# Editing a minibinder against Helicobacter ribonuclease P protein

Target, the ribonuclease P protein component from Helicobacter: MVTLNTKQDFNRVYRSQKRWHNAYFVLFFREDAQQKRIGFSVSKKVGNAVCRNRIKRRLRAIYRESMLDLRGGDMILLAKNGLDKVAYKTLQSNYKYALIRLGLV

Starting binder, 75 residues: SEEEIKERYLESLLDAFEQVGEHMEEELEEEATEEEIQELYELFEQDYEEFVEALEAAQRGEASLEPPYYPFLAQ

Structure prediction before any mutation:
Amino acid sequence: MVTLNTKQDFNRVYRSQKRWHNAYFVLFFREDAQQKRIGFSVSKKVGNAVCRNRIKRRLRAIYRESMLDLRGGDMILLAKNGLDKVAYKTLQSNYKYALIRLGLV
Amino acid sequence: SEEEIKERYLESLLDAFEQVGEHMEEELEEEATEEEIQELYELFEQDYEEFVEALEAAQRGEASLEPPYYPFLAQ
């Protein structure tokens, strides 16, 4: 799993044309046939460092599950306030739905 | 009401826009240029306009709203 490293990388993905908004997260995607990379943004409003790290681990898990089927490109998952209270299956199903609707799988 | 639904969706978009800015400044230690901020704002504005068009089409019976909008329709 390769992560976004630079501010320029994040900025490019944030300004991409493929976005998915729901109550739990925003998914940003920039198509690129040459690579698959992931970045995470978790608001300080969500909770303390332990809480935010747990959210990042769950987001890494759902991304990793999709990698084999995922279209090439860079993704950012932006976690909204309250995501710490969401069941893993709910997060997982909403993520999979977003991929289908954006045409990424 | 239709206006309340629009307000809830707009609020969600503005919260996400703010969070992107916070991410860039606080975690990436990058100050976004005014042009970068404006470009992102315009993209989120497009998302809002698309939502409004979808909502109005649904109100006219020309389409059904898709699941991503469903949480904003409650209430």

The site combines aromatic side chains with many positive charges. In the starting design, binder helix 1 runs across target F10, Y14, H21 and L78. Helix 2 meets target R15, R19, H21 and F28, while helix 3 and the loop before it reach target W20, A23, Y97 and R101.

All structures and effects on binding described here are computed, not measured. Each mutant is made from the best binder so far, called the incumbent, and compared with it.

## 1. L28I/E30Q/E66R

What follows from a leucine-to-isoleucine swap in helix 1 and the loss of two loop acids?

Result: Predicted affinity is about the same, so the starting design stays. I28 still lies against target K7 and F10, and Q30 against K7. R66 gives up the salt bridge to target R101, a loss this combination appears to tolerate.

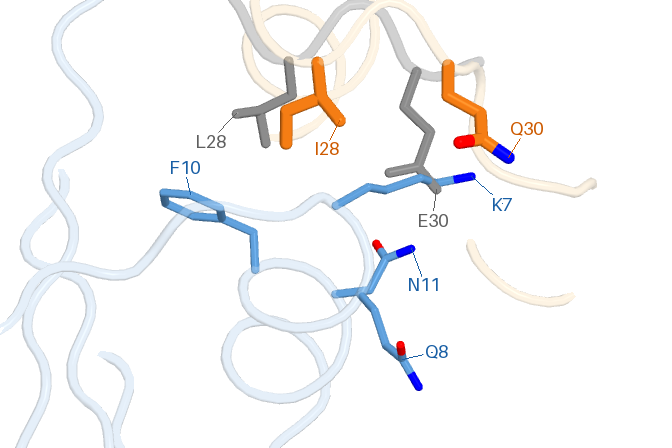
L28I and E30Q near target K7, F10 and N11, with old side chains gray, new ones orange and target residues blue. Only one of the repeated predictions is pictured each time, with dashes for its possible hydrogen bonds; some don't hold up in repeat predictions, and the text doesn't count them.

## 2. E30I

How does a hydrophobic residue fare in the loop after helix 1?

Result: Predicted affinity is higher, and E30I is carried forward. Isoleucine rests against target K7, as glutamate did, and may better suit the hydrocarbon part of that lysine. Elsewhere, V20 gains target F28, and E66 and P68 gain target Y97. M24 and L28 lose K7, and E36 loses its hydrogen bond to target N11.

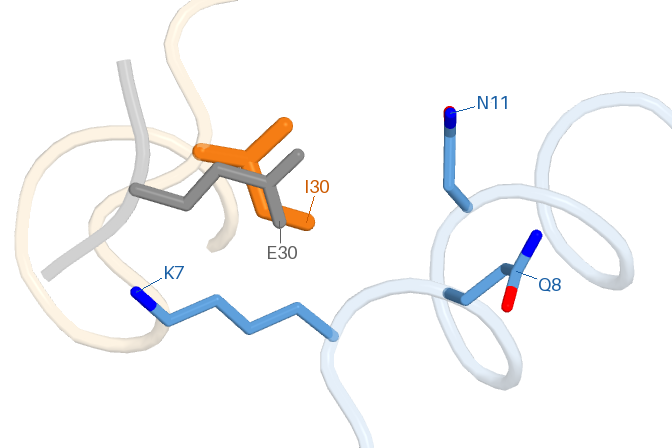
E30I beside target K7, Q8 and N11.

## 3. Q19D

What happens when a helix 1 glutamine becomes a shorter acid?

Result: The calculation shows no clear preference, and the incumbent stays. Q19 hydrogen-bonds to target S41 and the A79 backbone and touches S43 and L78. D19 keeps only L78 but adds a salt bridge to target K45, apparently an even trade.

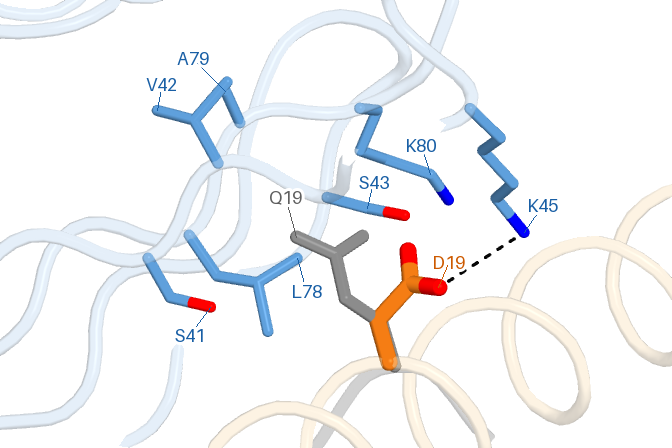
Q19D among target S41, S43, K45, L78 and A79.

## 4. V20A/P68D

What comes of trimming a helix 1 valine and putting an acid in helix 3?

Result: The pair is computed to be roughly neutral and is not kept. A20 retains target Y14 but loses F28. D68 preserves proline's contacts with target W20 and Y97 and adds a hydrogen bond to W20. A loss and a gain may cancel, or both may be small.

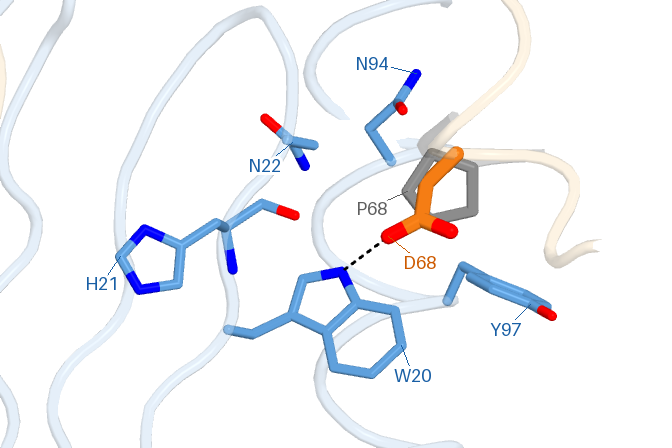
P68D near target W20, N22 and Y97.

## 5. L13V/Q19D/G21I

How does Q19D fare alongside two other helix 1 edits?

Result: The calculation favors this mutant, which becomes the incumbent. V13 touches target H21 as leucine did. D19 again pairs with target K45, now joined by binder D15. I21 makes no lasting target contact, though replacing a flexible glycine could steady the helix. Since Q19D alone is neutral, the gain seems to need at least one of the other edits.

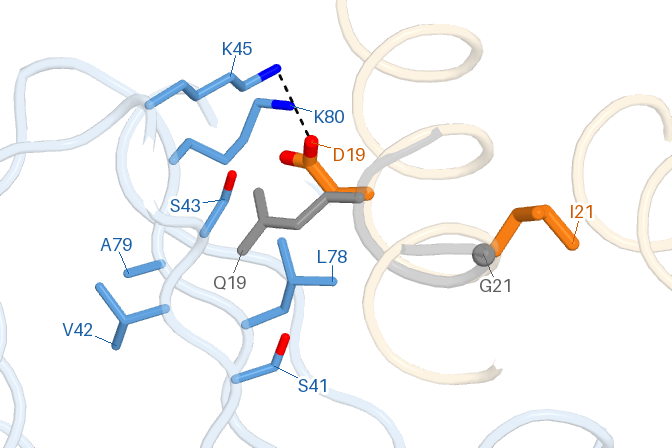
Q19D and G21I, with target S41, K45 and L78.

## 6. I5A/L28F/Y70R

What does a ring at position 28 do, together with two edits outside the contact surface?

Result: Predicted affinity is lower, and the edits are dropped. Where L28 touches only target F10, F28 also reaches N5, T6 and K7. However, V13 loses target H21 and V20 loses target F28. Positions 5 and 70 hold no steady target contact before or after, but could affect the binder's fold.

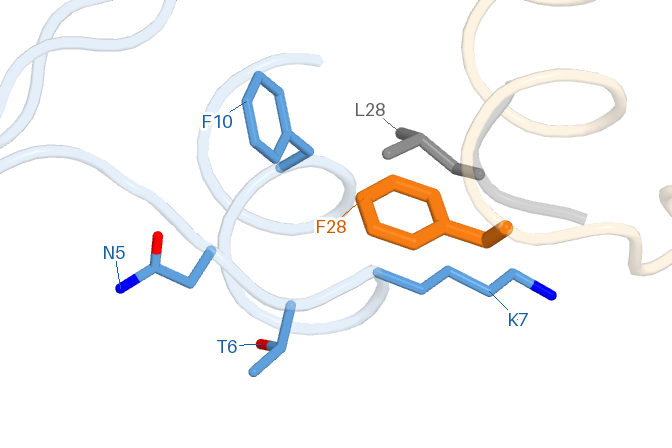
L28F beside target N5, T6, K7 and F10.

## 7. A16I/E22P

How does helix 1 respond to an isoleucine and a proline?

Result: The pair is strongly disfavored by the calculation and is discarded. In the incumbent, A16 grazes target H21, V26, L78 and K80, and E22 grazes target S43. The mutant cannot be placed reliably, so its contacts are unknown. Isoleucine may crowd a tight space, and proline, which lacks a backbone NH, may disrupt the helix.

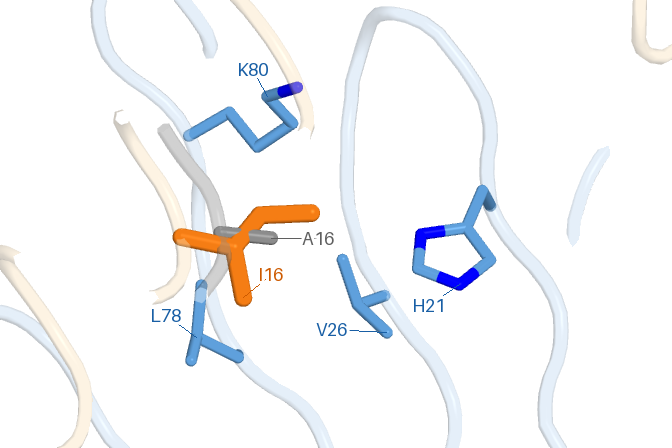
A16I with target H21, V26, L78 and K80.

## 8. D19G/L28Y

What if position 19 loses its side chain while position 28 becomes tyrosine?

Result: Predicted affinity is far lower, and the incumbent stands. Y28 adds contacts with target T6 and K7, including a hydrogen bond to the T6 backbone. G19 loses the salt bridge to target K45, although binder E18 picks one up. S12 also loses a backbone hydrogen bond with target K80, and V13 leaves target H21. Glycine may loosen the helix, but the two effects cannot be separated.

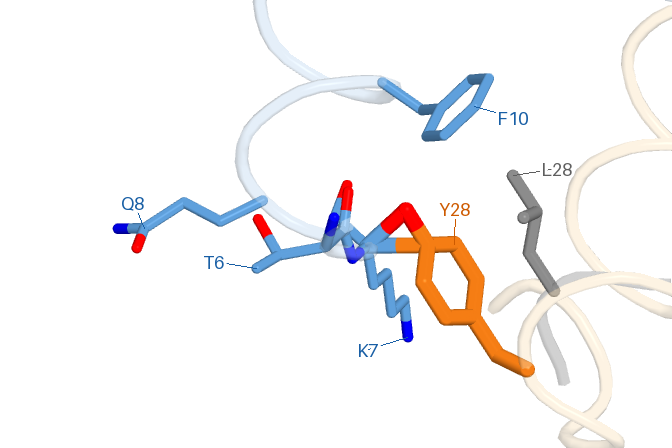
L28Y near target T6, K7, Q8 and F10.

## 9. Y9L/L28Y

What happens when a tyrosine and a leucine in helix 1 trade places?

Result: The exchange is computed to be very unfavorable and is not kept. L9 loses tyrosine's light touch on target H21, while Y28 spreads over target N5, T6, K7 and F10. These contacts do not readily explain so large a drop.

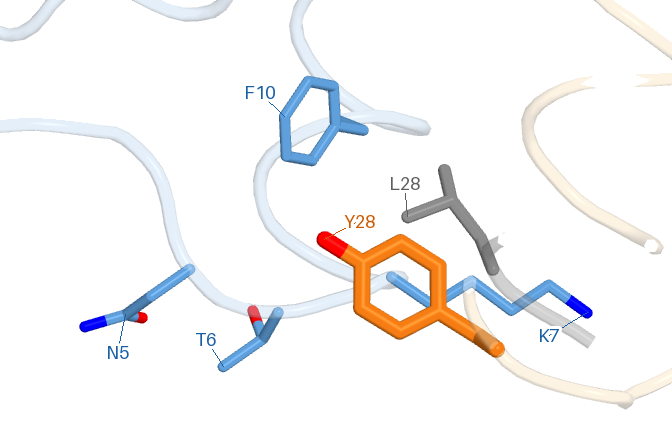
L28Y beside target N5, T6, K7 and F10.

## 10. D19A/D47N

What is the effect of neutralizing two aspartates?

Result: Predicted affinity is much lower, so both acids stay. A19 still touches target L78 but cannot pair with K45. D47 forms a salt bridge with target R19 and a hydrogen bond with H21 and lies against both, whereas N47 makes only a hydrogen bond to R19. Charge pairing probably matters here, perhaps more at 47, since uncharged Q19 and D19 tie in mutant 3.

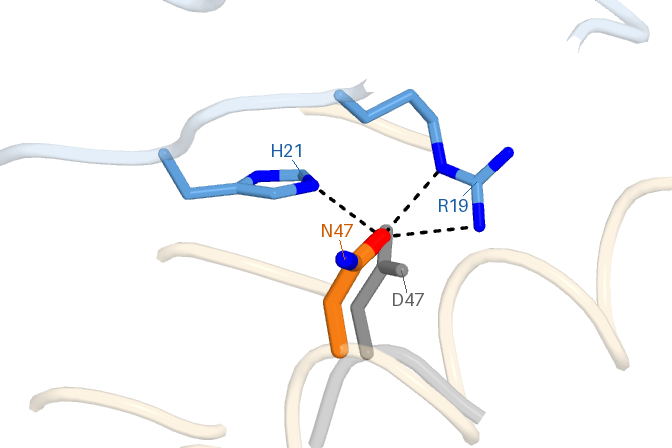
D47N with target R19 and H21.

## 11. F17Y

Does adding a hydroxyl to this helix 1 ring change anything?

Result: Predicted affinity is essentially unchanged, and F17 stays. Neither ring makes a lasting contact with the target, which is consistent with the tie.

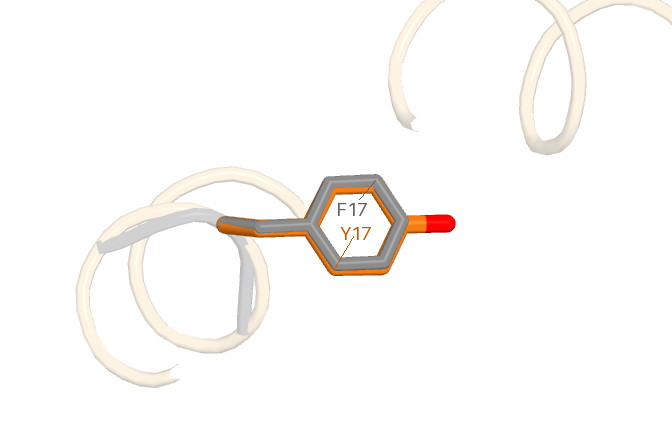
F17Y, with no target residue close enough to be drawn.

## 12. L40A/L43F/P71L

What follows from resizing two helix 2 leucines and replacing a helix 3 proline?

Result: The calculation strongly disfavors the set, and it is dropped. In the incumbent, L40 brushes target Y14 and P71 rests on target A23. L43 lies against target R15 and makes a backbone hydrogen bond with R19. The mutant has no dependable bound structure. Disturbed packing around helix 2 is one possible cause.

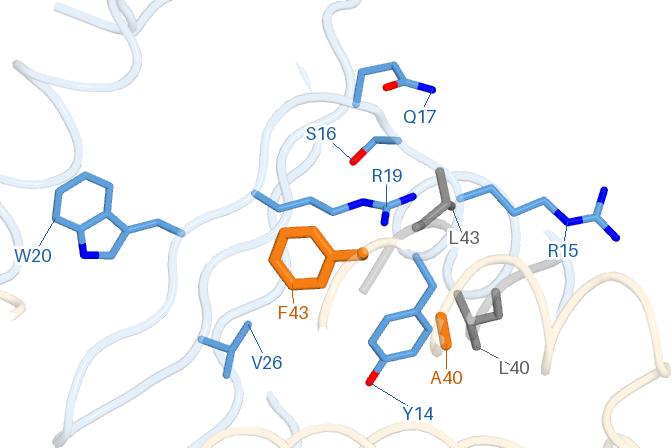
L43F and L40A with target Y14, R15, R19 and V26.

## 13. L28F/E39K

How does L28F fare with a charge reversal in helix 2?

Result: This mutant is computed to be unfavorable, leaving the incumbent in place. E39 forms a salt bridge with target R15, whereas K39 puts a like charge beside it and probably repels it. Binder F28 adds target T6 and K7 to its F10 contact, but may share responsibility for the decline.

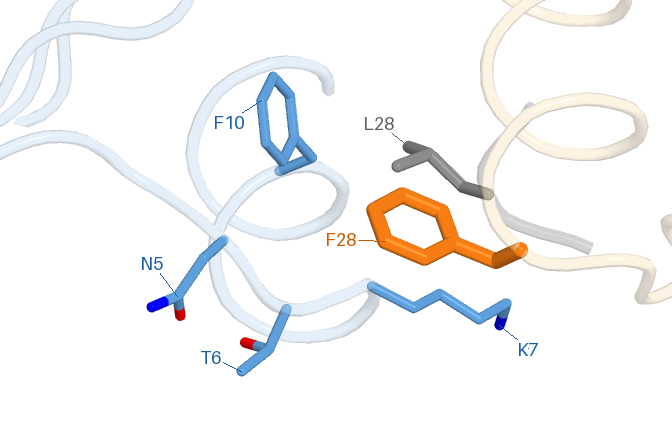
L28F near target N5, T6, K7 and F10.

## 14. V13L/L43I

What do two conservative aliphatic edits do?

Result: Predicted affinity is lower, and neither is kept. L13 touches target H21 just as valine does. I43 contacts target R15 and R19 but lacks leucine's backbone hydrogen bond with R19, and binder D47 no longer lies against that arginine. Branching next to the backbone may fit poorly at 43, though undoing L13V could also contribute.

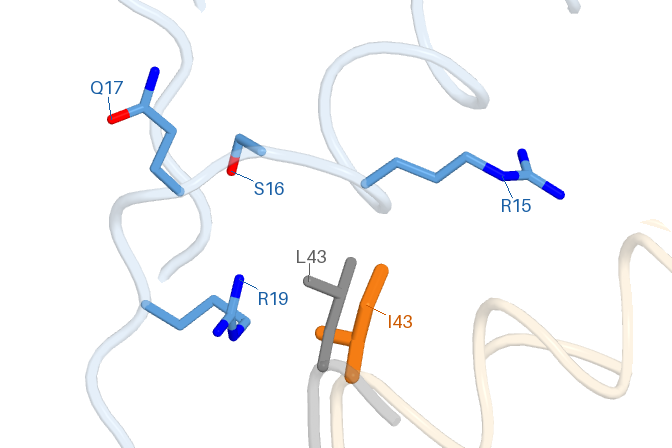
L43I beside target R15, S16, Q17 and R19.

## 15. E27K

What does a charge reversal late in helix 1 do?

Result: The edit is computed to be about neutral, and E27 stays. Glutamate only skims target V42, while lysine comes near target K56. The like charges carry no evident cost, perhaps because flexible side chains at the rim can avoid each other.

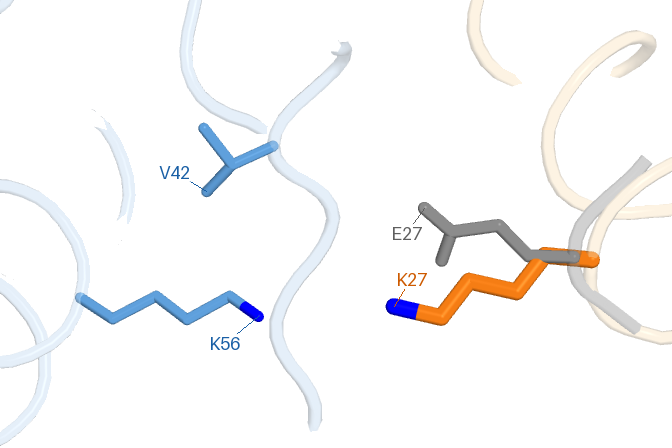
E27K with target V42 and K56.

## 16. L28E

How does an acid compare with leucine at position 28?

Result: The calculation disfavors it, so leucine remains. Both side chains touch target F10, but a carboxylate is probably a poorer partner for that nonpolar ring. New contacts from binder L40 to target Y14 and R15 evidently do not compensate.

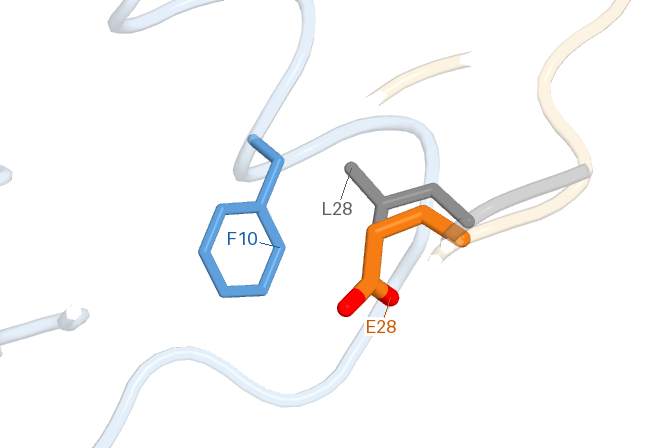
L28E beside target F10.

## 17. P68D/P71Q

What happens when two helix 3 prolines become polar residues?

Result: Predicted affinity is higher, and this mutant becomes the incumbent. P68 only grazes target Y97, whereas D68 hydrogen-bonds to target W20 and lies against W20, N22 and Y97. Q71 keeps proline's contact with target A23, adds Y24, and hydrogen-bonds to N94 and the A23 backbone. These new polar contacts plausibly explain the gain. Neither edit is tested alone, and P68D paired with V20A gives a tie in mutant 4.

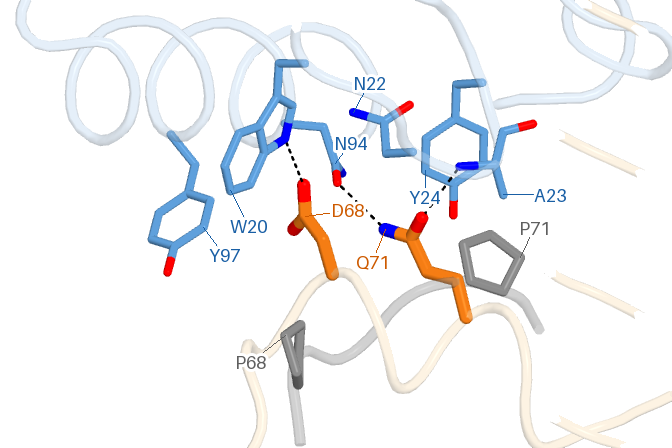
P68D and P71Q near target W20, A23, Y24, N94 and Y97, with the old binder laid onto the new pose.

## 18. V20F/L40A/L43F

What comes of two phenylalanines in the interface, with a smaller residue at 40?

Result: The combination is computed to be highly unfavorable and is not kept. F20 retains target Y14 but exchanges target F28 for L78, and A40 loses its light contacts. F43 moves from target R15 onto R19, H21 and V26, without the backbone hydrogen bond. The binder shifts, and S12 loses its hydrogen bonds to target K80. The larger rings may force this rearrangement.

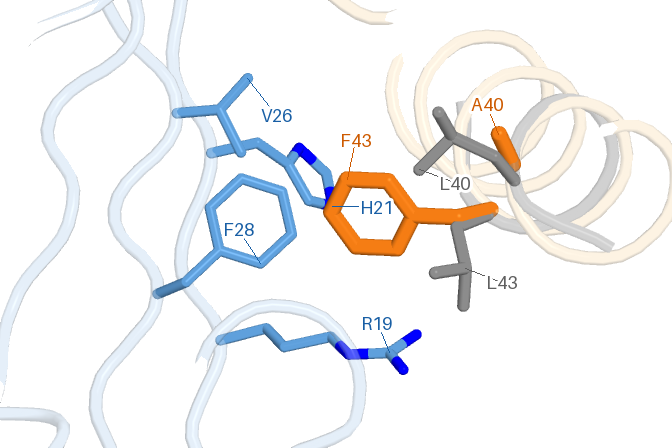
L43F and L40A near target R19, H21, V26 and F28, with the old binder laid onto the new pose.

## The final design

The best design is mutant 17, which carries L13V/Q19D/G21I/E30I/P68D/P71Q. Its predicted affinity is far higher than that of the starting binder, and its interface is modelled with confidence.

Final binder: SEEEIKERYLESVLDAFEDVIEHMEEELEIEATEEEIQELYELFEQDYEEFVEALEAAQRGEASLEPDYYQFLAQ

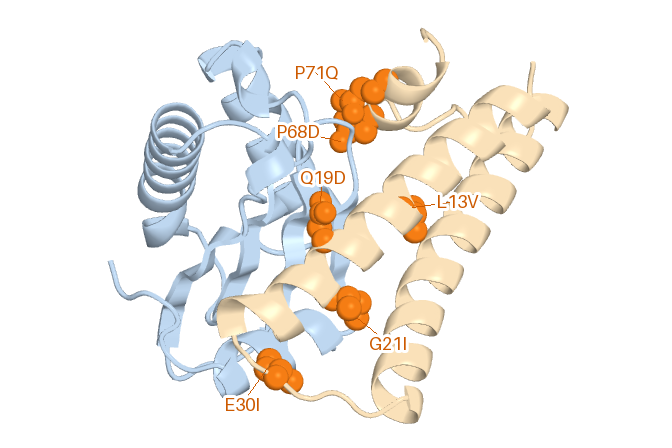
The final complex, with the target pale blue, the binder pale orange and side chains that differ from the start as orange spheres.

## What this target wants from a binder

The predictions favor acids facing the target's basic residues: binder D15 and D19 at target K45, and binder D47 at target R19 and H21. The bridge from binder E66 to target R101 seems more dispensable.

They also favor medium-sized aliphatic side chains: V20 on target Y14 and F28, L28 on target F10, I30 on target K7, and L43 on target R15. Binder S12, H23 and F44 support this surface too, although no mutant tests them. In helix 3, the polar pair D68 and Q71 is favored, offering hydrogen bonds to target W20, A23 and N94.

The predictions argue directly against glutamate at binder position 28. Evidence from combined edits also cautions against rings at 20, 28 or 43, isoleucine at 43, glycine or alanine at 19, lysine at 39, alanine at 40, asparagine at 47, and A16I/E22P. Every mutant with a ring at 28 touches more of the target there, yet has lower predicted affinity, so extra contact alone is a poor guide.